Substitutions in a nanobody designed against a DUF1330 domain-containing protein

The target was a DUF1330 domain-containing protein from Actinomycetes.

Target sequence: MTIQLCVLLWARPGRADAMAAYEDTVLALLGEHDGRLLQRARTAPGAPDGVPDETQLIEFAGQAGFDGFLADPRRAALSSERDAAIARTELYPVTLDRA

Starting nanobody, numbered sequentially along the chain: QLQLQESGPGLVKPSETLSLTCTVSGGSVLDSLYYWSWIRQPPGKGLEWIGHIQGPEFTNYNPSLENRVTISVDTSKNQFSLKLSSVTAADTAVYYCARTSIYSRNPLLFDYRGQGTLVTVSS

Computed backbone of the complex, before any changes:
Amino acid sequence: MTIQLCVLLWARPGRADAMAAYEDTVLALLGEHDGRLLQRARTAPGAPDGVPDETQLIEFAGQAGFDGFLADPRRAALSSERDAAIARTELYPVTLDRA
Amino acid sequence: QLQLQESGPGLVKPSETLSLTCTVSGGSVLDSLYYWSWIRQPPGKGLEWIGHIQGPEFTNYNPSLENRVTISVDTSKNQFSLKLSSVTAADTAVYYCARTSIYSRNPLLFDYRGQGTLVTVSS
């Protein structure tokens, strides 16, 4: 059963580049967990307050991959970098329709 | 069969930290398809979602409480925990741990819940 997720990210003030760099590192782990980055969107300059700075659409082939990704020790090793760059993360399941 | 059981002190002094633990049996606290949640019911009021954890570290909290709440997992004991700092009498409630599917849109819609534990904040 494929698992499709939406991830919304808010950077700490002045830390959008640091957040993007952290996400570059973490998203590179997806392939080892049978996951795929389907789309990655960075919010355009001048967006209203309160919108996320980045949106990601991610898919895993099954639960084992999703569990493995969330528990990957390489992600845990980057927790200080994440906490310094990211103020808020939302991660929830979606169904992706064709455009 | 999944069971959830709350444990922790029933009496907490104002300004101190409320600390509760939920022991999960018959399932894994690391099952990422579920939110492992804390909810509470103050006397005479409805249920209030406090927050949840997904996997070992992904938390979301009720915005009204988020500066005082920490939810964490102890994988070796298959437990998840609540810490609520700087409590006042308004934090007196029955506290429940619960499991919710990540596919549910309602944070109070759980498929399993503990029996609840009363925590009284009093001098």
């Amino acid at each position: 059963m494929t698992i499709q997720l939406c991830v919304l990210l808010w950077a700490r003030p002045g830390r959008a580049d640091a957040m993007a760099a952290y996400e570059d590192t973490v998203l590179a782990l997806l392939g080892e967990h049978d996951g795929r980055l389907l789309q990655r969107a960075r919010t355009a300059p001048g967006a209203p307050d309160g919108v996320p700075d980045e949106t990601q659409l991610i898919e895993f082939a099954g639960q084992a991959g999703f569990d493995g990704f969330l528990a990957d020790p390489r992600r845990a090793a980057l927790s200080s970098e994440r906490d310094a760059a990211i103020a808020r993360t939302e991660l929830y399941p979606v169904t992706l329709d064709r455009a | 069969q999944l069971q959830l059981q709350e444990s922790g002190p029933g009496l907490v002094k104002p300004s101190e930290t409320l600390s509760l633990t939920c022991t999960v049996s018959g399932g894994s606290v690391l099952d990422s398809l579920y939110y492992w949640s804390w909810i509470r019911q103050p006397p005479g009021k409805g249920l209030e979602w406090i927050g949840h954890i997904q996997g070992p570290e992904f938390t979301n909290y009720n915005p009204s409480l988020e500066n005082r709440v920490t939810i964490s997992v102890d994988t070796s004991k298959n437990q998840f925990s609540l810490k609520l700092s700087s409590v006042t009498a308004a934090d007196t409630a029955v506290y429940y741990c619960a499991r919710t599917s990540i596919y549910s849109r309602n944070p109070l819609l759980f498929d399993y819940r503990g029996q609840g534990t009363l925590v009284t904040v009093s001098s």

All structures and binding outcomes were predictions, with no experimental measurements behind them.

The first candidate changed the binder's glutamine 54 to tyrosine and proline 56 to phenylalanine, both in CDR2. Each had rested against target Leu70, and the proline also against Ala71. The pair was expected to reduce affinity greatly. No reliable complex emerged, possibly because two aromatic rings crowded this helix surface.

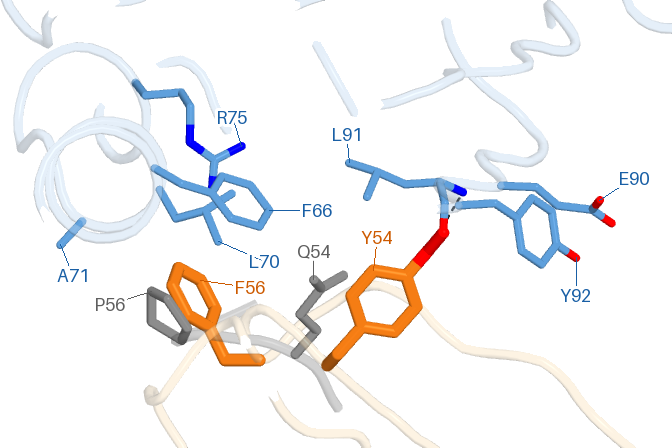
Glutamine 54 to tyrosine and proline 56 to phenylalanine (old side chains gray, new orange), with target Leu70 and Ala71 in blue. Each close-up shows one of several predicted models, with close polar atoms joined by dashes; the discussion ignores those that don't recur across predictions.

Proline 56 to phenylalanine was next paired with leucine 33 to tyrosine in CDR1, where the leucine had contacted target Ile3, Gln63 and Phe66. Predicted affinity fell far below that of the starting design. The binder could not be placed reliably, and suspicion fell on the shared phenylalanine, although it was never tested alone.

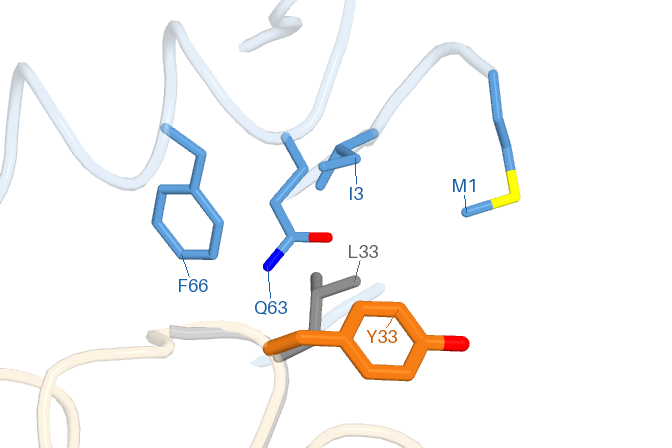
Leucine 33 to tyrosine, overlaid on the earlier pose, with target Ile3, Gln63 and Phe66.

Serine 32 to arginine and phenylalanine 58 to valine followed. The CDR1 serine had touched target Phe66 and hydrogen-bonded to Asp67, while the CDR2 ring had met target Leu70, Arg75 and Leu91. A large loss of affinity was expected. No dependable pose was found; added bulk at 32 or lost hydrophobic surface at 58 could have been responsible.

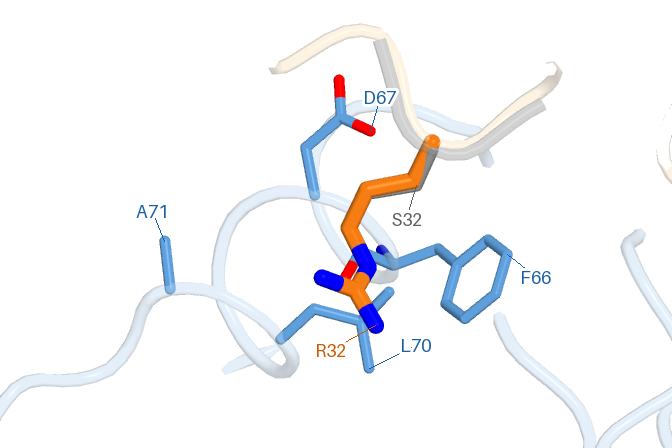
Serine 32 to arginine, overlaid on the earlier pose, with target Phe66 and Asp67.

Another candidate combined glutamate 57 to arginine in CDR2 with tyrosine 103 to isoleucine in CDR3. The glutamate had formed salt bridges with target Arg75 and Arg82, and the tyrosine had lain against target Pro93. These substitutions were expected to reduce affinity sharply. The pose was uncertain, but repulsion among the arginines was a plausible cause.

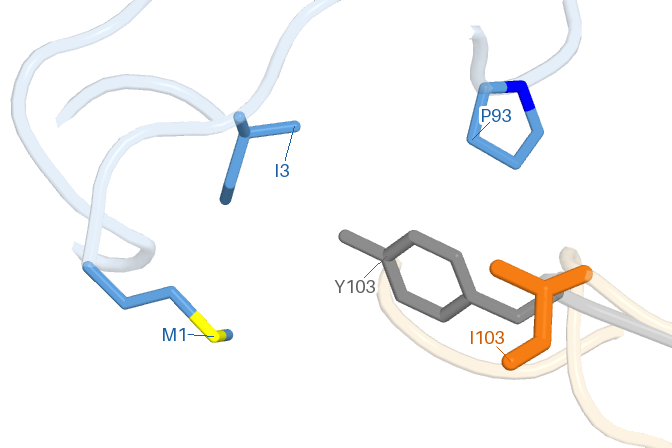
Tyrosine 103 to isoleucine, overlaid on the earlier pose, with target Met1 and Pro93.

Serine 32 to proline altered the partner of target Asp67, while glycine 55 to glutamine replaced a CDR2 residue that had grazed target Leu70. Modelled affinity declined. The binder adopted a different pose, with Pro32 against target Arg82, Thr89 and Leu91, and Gln55 hydrogen-bonded to the target Thr89 backbone. Proline lacks both a hydroxyl and a backbone NH, which may have released CDR1 from Asp67.

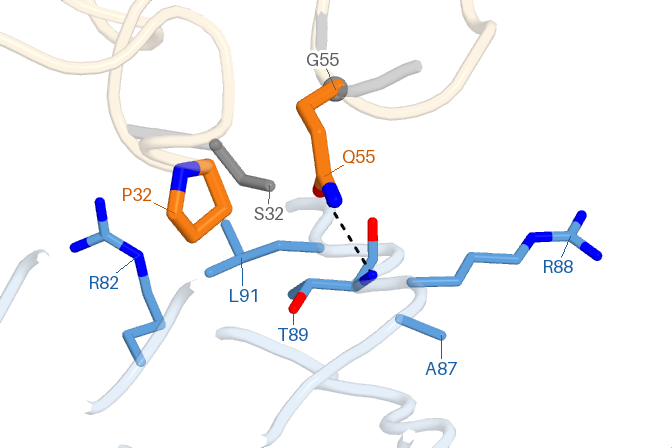
Serine 32 to proline and glycine 55 to glutamine, with the old binder overlaid on the new pose beside target Arg82, Thr89 and Leu91.

Aspartate 31 to asparagine was tried with glutamine 54 to leucine. The CDR1 aspartate had hydrogen-bonded to target Gln63 near the like-charged Asp67, and the glutamine had contacted target Leu70. This candidate was expected to enhance affinity greatly and became the best design so far. Binder Asn31 kept the hydrogen bond without the charge, and Leu54 lightly touched target Phe66, Leu70 and Leu91. Target Ala71 exchanged binder Pro56 for Leu30 as its partner, and binder Leu33 left Phe66. Relief of repulsion, a better match to the hydrophobic patch, or both could have explained the gain.

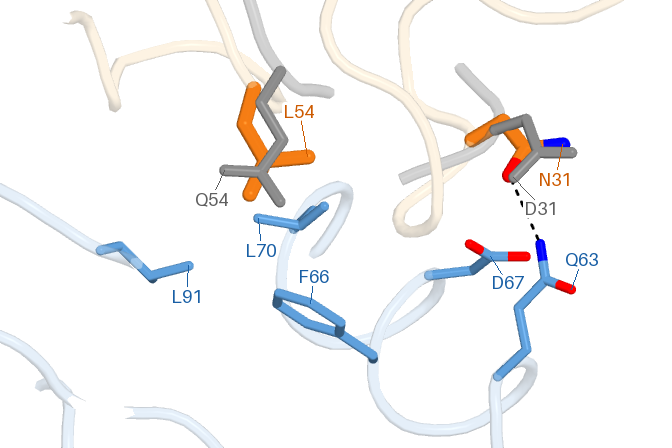
Aspartate 31 to asparagine and glutamine 54 to leucine, with target Gln63, Asp67 and Leu70.

On this new background, leucine 54 to valine, at that patch, accompanied phenylalanine 58 to tryptophan. The phenylalanine had lain against target Leu70, Thr89 and Leu91. Much weaker binding was predicted. Binder Val54 contacted target Leu91, and Trp58 met target Leu70, Arg75 and Leu91. Because packing persisted, the contacts did not explain the loss.

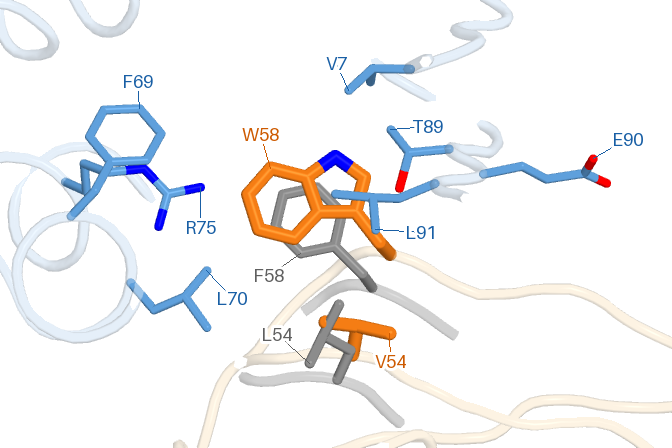
Leucine 54 to valine and phenylalanine 58 to tryptophan, with target Leu70, Arg75 and Leu91.

Leucine 30 to arginine changed the CDR1 contact with target Ala71, and phenylalanine 58 to asparagine changed the ring beside target Leu70, Thr89 and Leu91. Together they were expected to reduce affinity substantially. The arginine only brushed target Asp67, and the asparagine skimmed Thr89 and Leu91, suggesting that these polar groups could not replace hydrophobic packing.

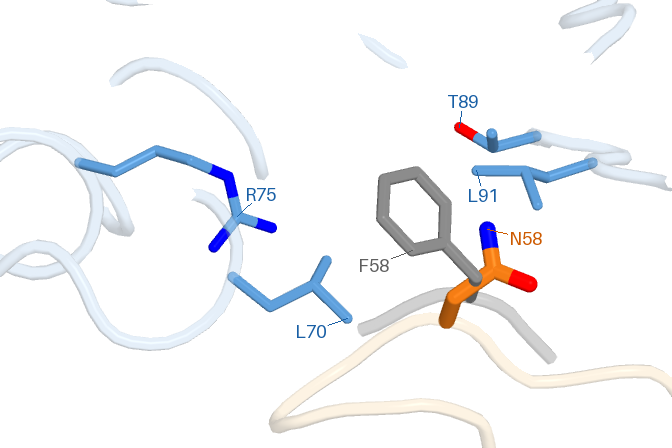
Phenylalanine 58 to asparagine, with target Leu70, Thr89 and Leu91.

The next candidate carried leucine 33 to isoleucine and tyrosine 103 to methionine. The leucine had touched target Ile3 and Gln63, and the tyrosine Pro93. Computed affinity was lower. Binder Ile33 retained only Gln63, while Met103 still reached Pro93. A flexible chain may have suited the proline surface less well than an aromatic ring.

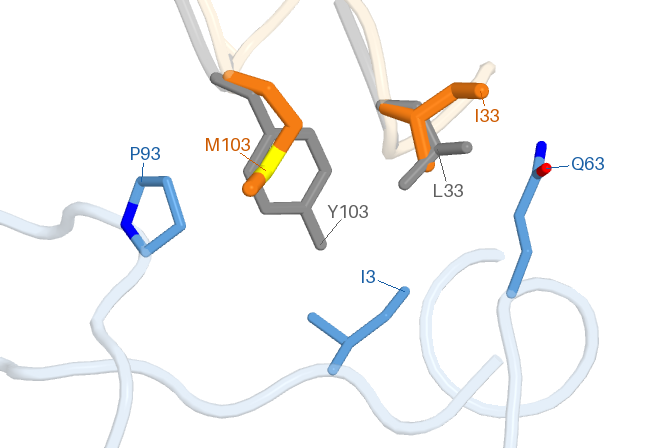
Leucine 33 to isoleucine and tyrosine 103 to methionine, with target Ile3, Gln63 and Pro93.

Serine 32 to asparagine, facing target Phe66 and Asp67, was combined with tyrosine 103 to phenylalanine, facing target Pro93. A reduction in affinity was expected. The asparagine bonded to Asp67 and reached target Leu70, while binder Phe103 and Leu33 gained target Met1. However, the backbone hydrogen bond at 32 and the contact of binder Leu30 with Ala71 disappeared, perhaps because the larger residue displaced CDR1.

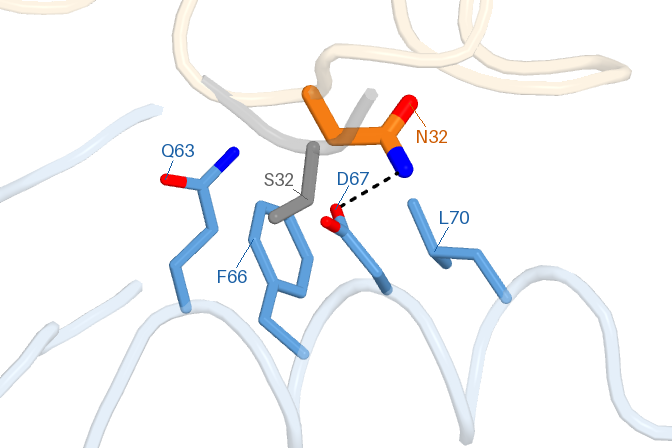
Serine 32 to asparagine, with target Phe66, Asp67 and Leu70.

Glutamate 57 to glutamine and phenylalanine 58 to threonine replaced the partner of target Arg75 and Arg82 and the ring against target Leu70, Thr89 and Leu91. Predicted affinity dropped steeply. The glutamine touched Arg82 without salt bridges, and the threonine kept only Thr89. Binder Tyr35 and Leu54 gained contacts with Leu91, apparently too little to offset the lost charge pairing and packing.

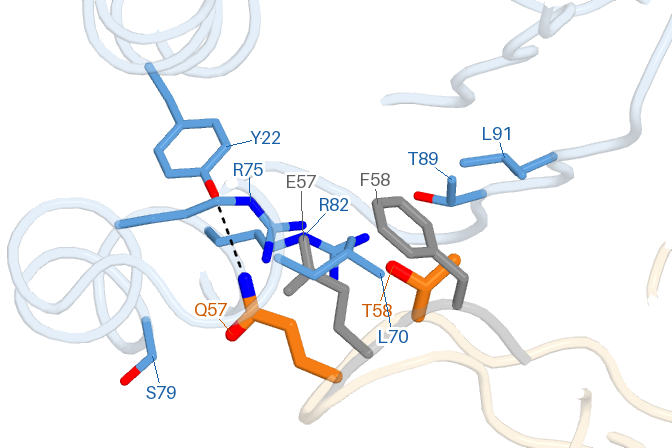
Glutamate 57 to glutamine and phenylalanine 58 to threonine, with target Arg75, Arg82 and Thr89.

Glutamate 57 to proline, at the same salt bridges, was tested with tyrosine 35 to asparagine in CDR1, where the tyrosine had skirted target Leu91, Tyr92 and Pro93. The combination was expected to reduce affinity. Binder Asn35 made no stable contact, Pro57 leaned on Arg82, and Pro56 traded target Leu70 for a backbone hydrogen bond to Arg75. Loss of the salt bridges probably contributed.

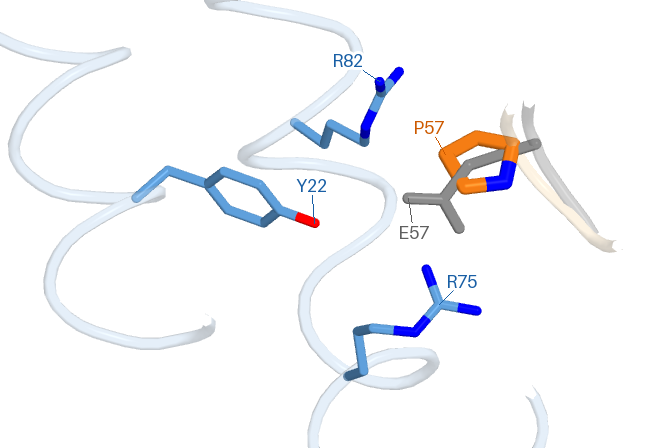
Glutamate 57 to proline, with target Tyr22, Arg75 and Arg82.

Proline 56 to aspartate and, in CDR3, isoleucine 102 to valine altered residues that had contacted target Leu70 and Pro93, respectively. The prediction was for far lower affinity. The aspartate formed salt bridges with target Arg75 and Arg82, and the valine retained Pro93, but binder Glu57 now sat near target Glu23. That repulsion, or the smaller side chain at 102, may have outweighed the new bridges.

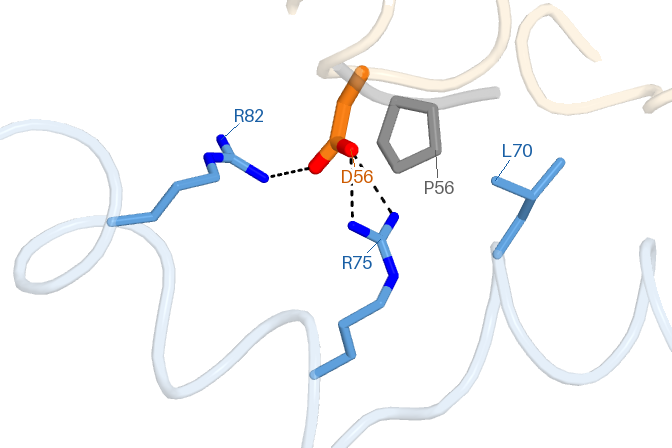
Proline 56 to aspartate, with target Leu70, Arg75 and Arg82.

Asparagine 31 to aspartate, a reversion at the hydrogen bond to target Gln63, was paired with leucine 33 to isoleucine, beside target Ile3 and Gln63. Affinity was expected to stay about the same, and neither substitution was kept. The aspartate held its bond despite nearby target Asp67, and the isoleucine lost Ile3. This hinted that binder Leu54 had mattered more than Asn31 in the earlier gain, although the isoleucine could have masked a cost.

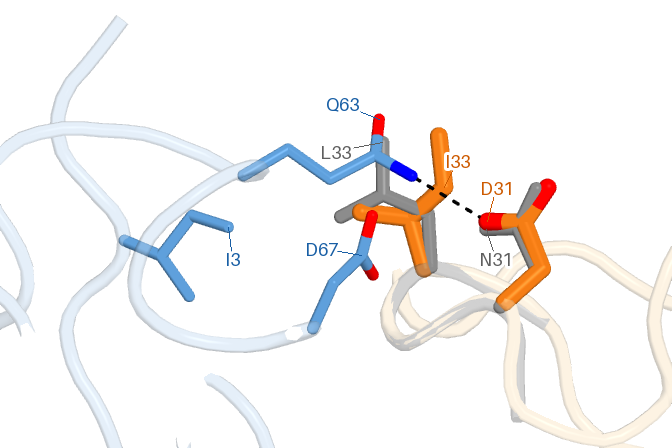
Asparagine 31 to aspartate and leucine 33 to isoleucine, with target Ile3, Gln63 and Asp67.

Serine 32 to glycine came with proline 56 to glutamate. The serine had touched target Phe66 and bonded to Asp67 through both side chain and backbone; the proline had contacted target Leu70. The pair was expected to enhance affinity and was carried forward in the best design so far. Binder Gly32 kept the backbone bond, while Glu56 only grazed target Leu70, Ala76 and Arg82. Binder Leu54 settled against Leu70 and Leu91, and Tyr35 bonded to the target Leu91 backbone, although binder Leu33 lost Ile3. Greater flexibility in either loop may have allowed a closer fit.

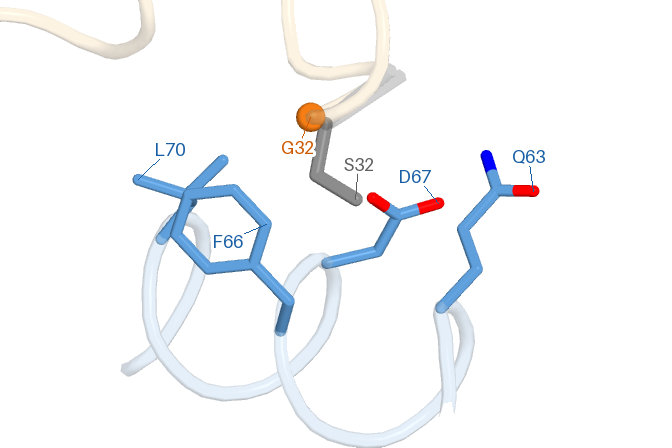
Serine 32 to glycine, with target Phe66 and Asp67.

From that design, glutamate 57 to proline and isoleucine 102 to valine revisited the salt bridges to target Arg75 and Arg82 and the contact with target Pro93. Modelled affinity fell markedly. The new proline touched target Arg82 and Thr89, and the valine kept Pro93. The salt bridges vanished, as did a backbone hydrogen bond between binder Thr59 and target Thr89, which likely loosened CDR2; the valine may also have contributed.

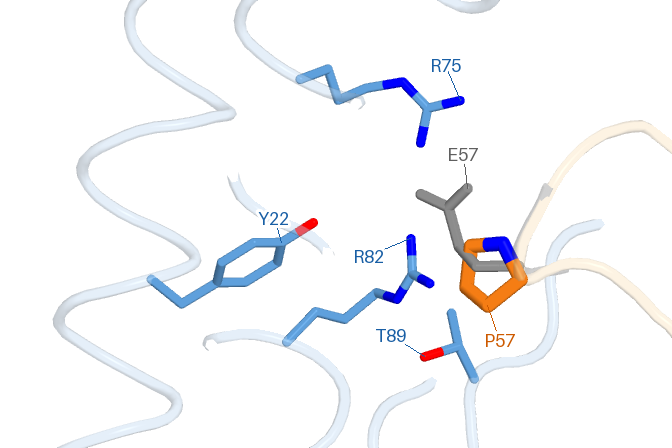
Glutamate 57 to proline, with target Arg75, Arg82 and Thr89.

Threonine 59 to glutamine changed the CDR2 residue bonded to the target Thr89 backbone, and tyrosine 103 to arginine changed the ring against target Met1 and Pro93. This candidate was expected to reduce affinity strongly. The glutamine only brushed target Thr89 and Glu90, and the arginine Met1, Thr2 and Pro93, suggesting that both anchors had loosened.

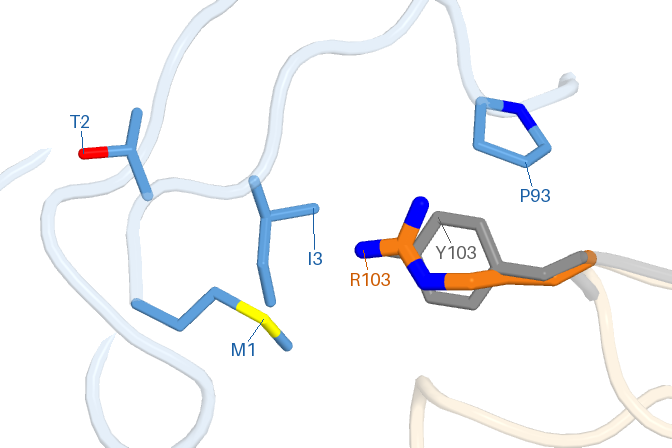
Tyrosine 103 to arginine, with target Met1, Thr2 and Pro93.

Leucine 30 to tyrosine and isoleucine 102 to lysine replaced residues resting on target Ala71 and Pro93, respectively. A large decrease in affinity was computed. The tyrosine hydrogen-bonded to target Arg75 and the Leu70 backbone, and the lysine to target Gln63. Meanwhile, binder Asn31 lost its bond to Gln63 and Leu54 left target Leu91. The new bonds may not have repaid these losses and the cost of stripping water from polar groups.

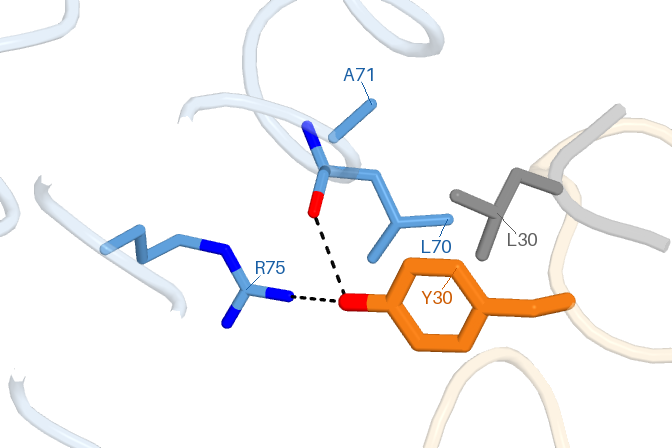
Leucine 30 to tyrosine, with target Leu70, Ala71 and Arg75.

Glycine 32 to tyrosine, at the backbone bond to target Asp67, was joined by phenylalanine 58 to arginine, at the contact with target Leu70, Thr89 and Leu91. They were expected to reduce affinity severely. No trustworthy pose resulted, plausibly because of crowding at 32 or a charge on the hydrophobic patch.

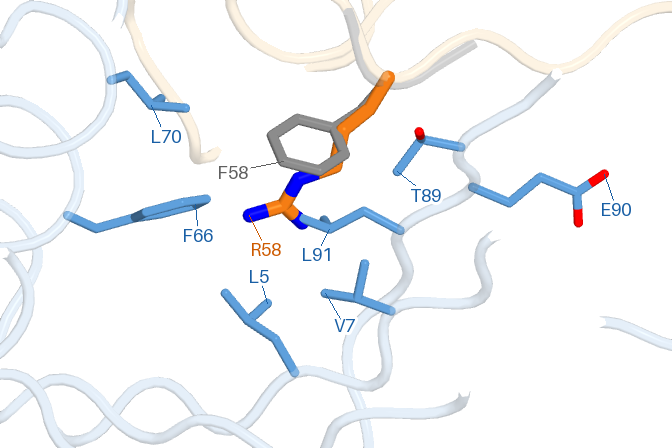
Phenylalanine 58 to arginine, overlaid on the earlier pose, with target Leu70, Thr89 and Leu91.

The best design overall combined aspartate 31 to asparagine, serine 32 to glycine, glutamine 54 to leucine and proline 56 to glutamate. Its interface was modelled with confidence, and its predicted affinity far exceeded that of the start.

Final sequence: QLQLQESGPGLVKPSETLSLTCTVSGGSVLNGLYYWSWIRQPPGKGLEWIGHILGEEFTNYNPSLENRVTISVDTSKNQFSLKLSSVTAADTAVYYCARTSIYSRNPLLFDYRGQGTLVTVSS

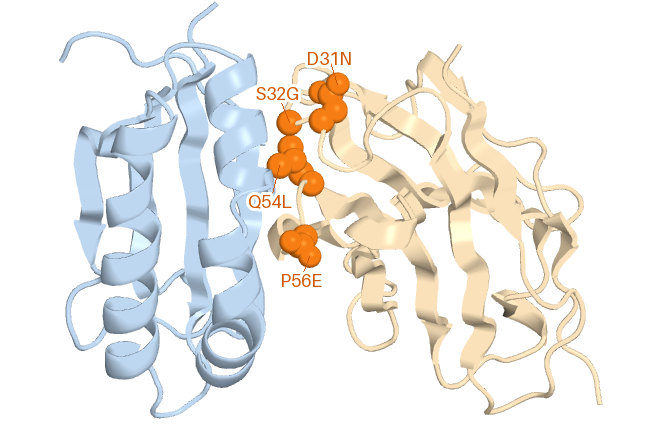
The final complex, with the target pale blue, the binder pale orange and side chains that differ from the start as orange spheres.

The predictions favored a binder that covered the target's hydrophobic patch around Leu70 and Leu91 with Leu54 and Phe58, and offered Glu57 to target Arg75 and Arg82. They also favored a small residue at 32, glycine in the best design, whose backbone could reach target Asp67. Binder Tyr35 and Thr59 bonded to the target backbone at Leu91 and Thr89, while binder Leu30 supplied hydrophobic contact at target Ala71, and Ile102 and the aromatic Tyr103 did so at target Pro93. Binder positions 31 and 33, beside target Gln63, tolerated a conservative pair of changes.

The predictions disfavored candidates that replaced binder Phe58, Ile102 or Tyr103, removed the negative charge at 57, enlarged residue 32, or put phenylalanine or aspartate at 56. Added hydrogen bonds or salt bridges did not guarantee higher predicted affinity. Because substitutions always came in pairs, these preferences for individual positions remained inferences.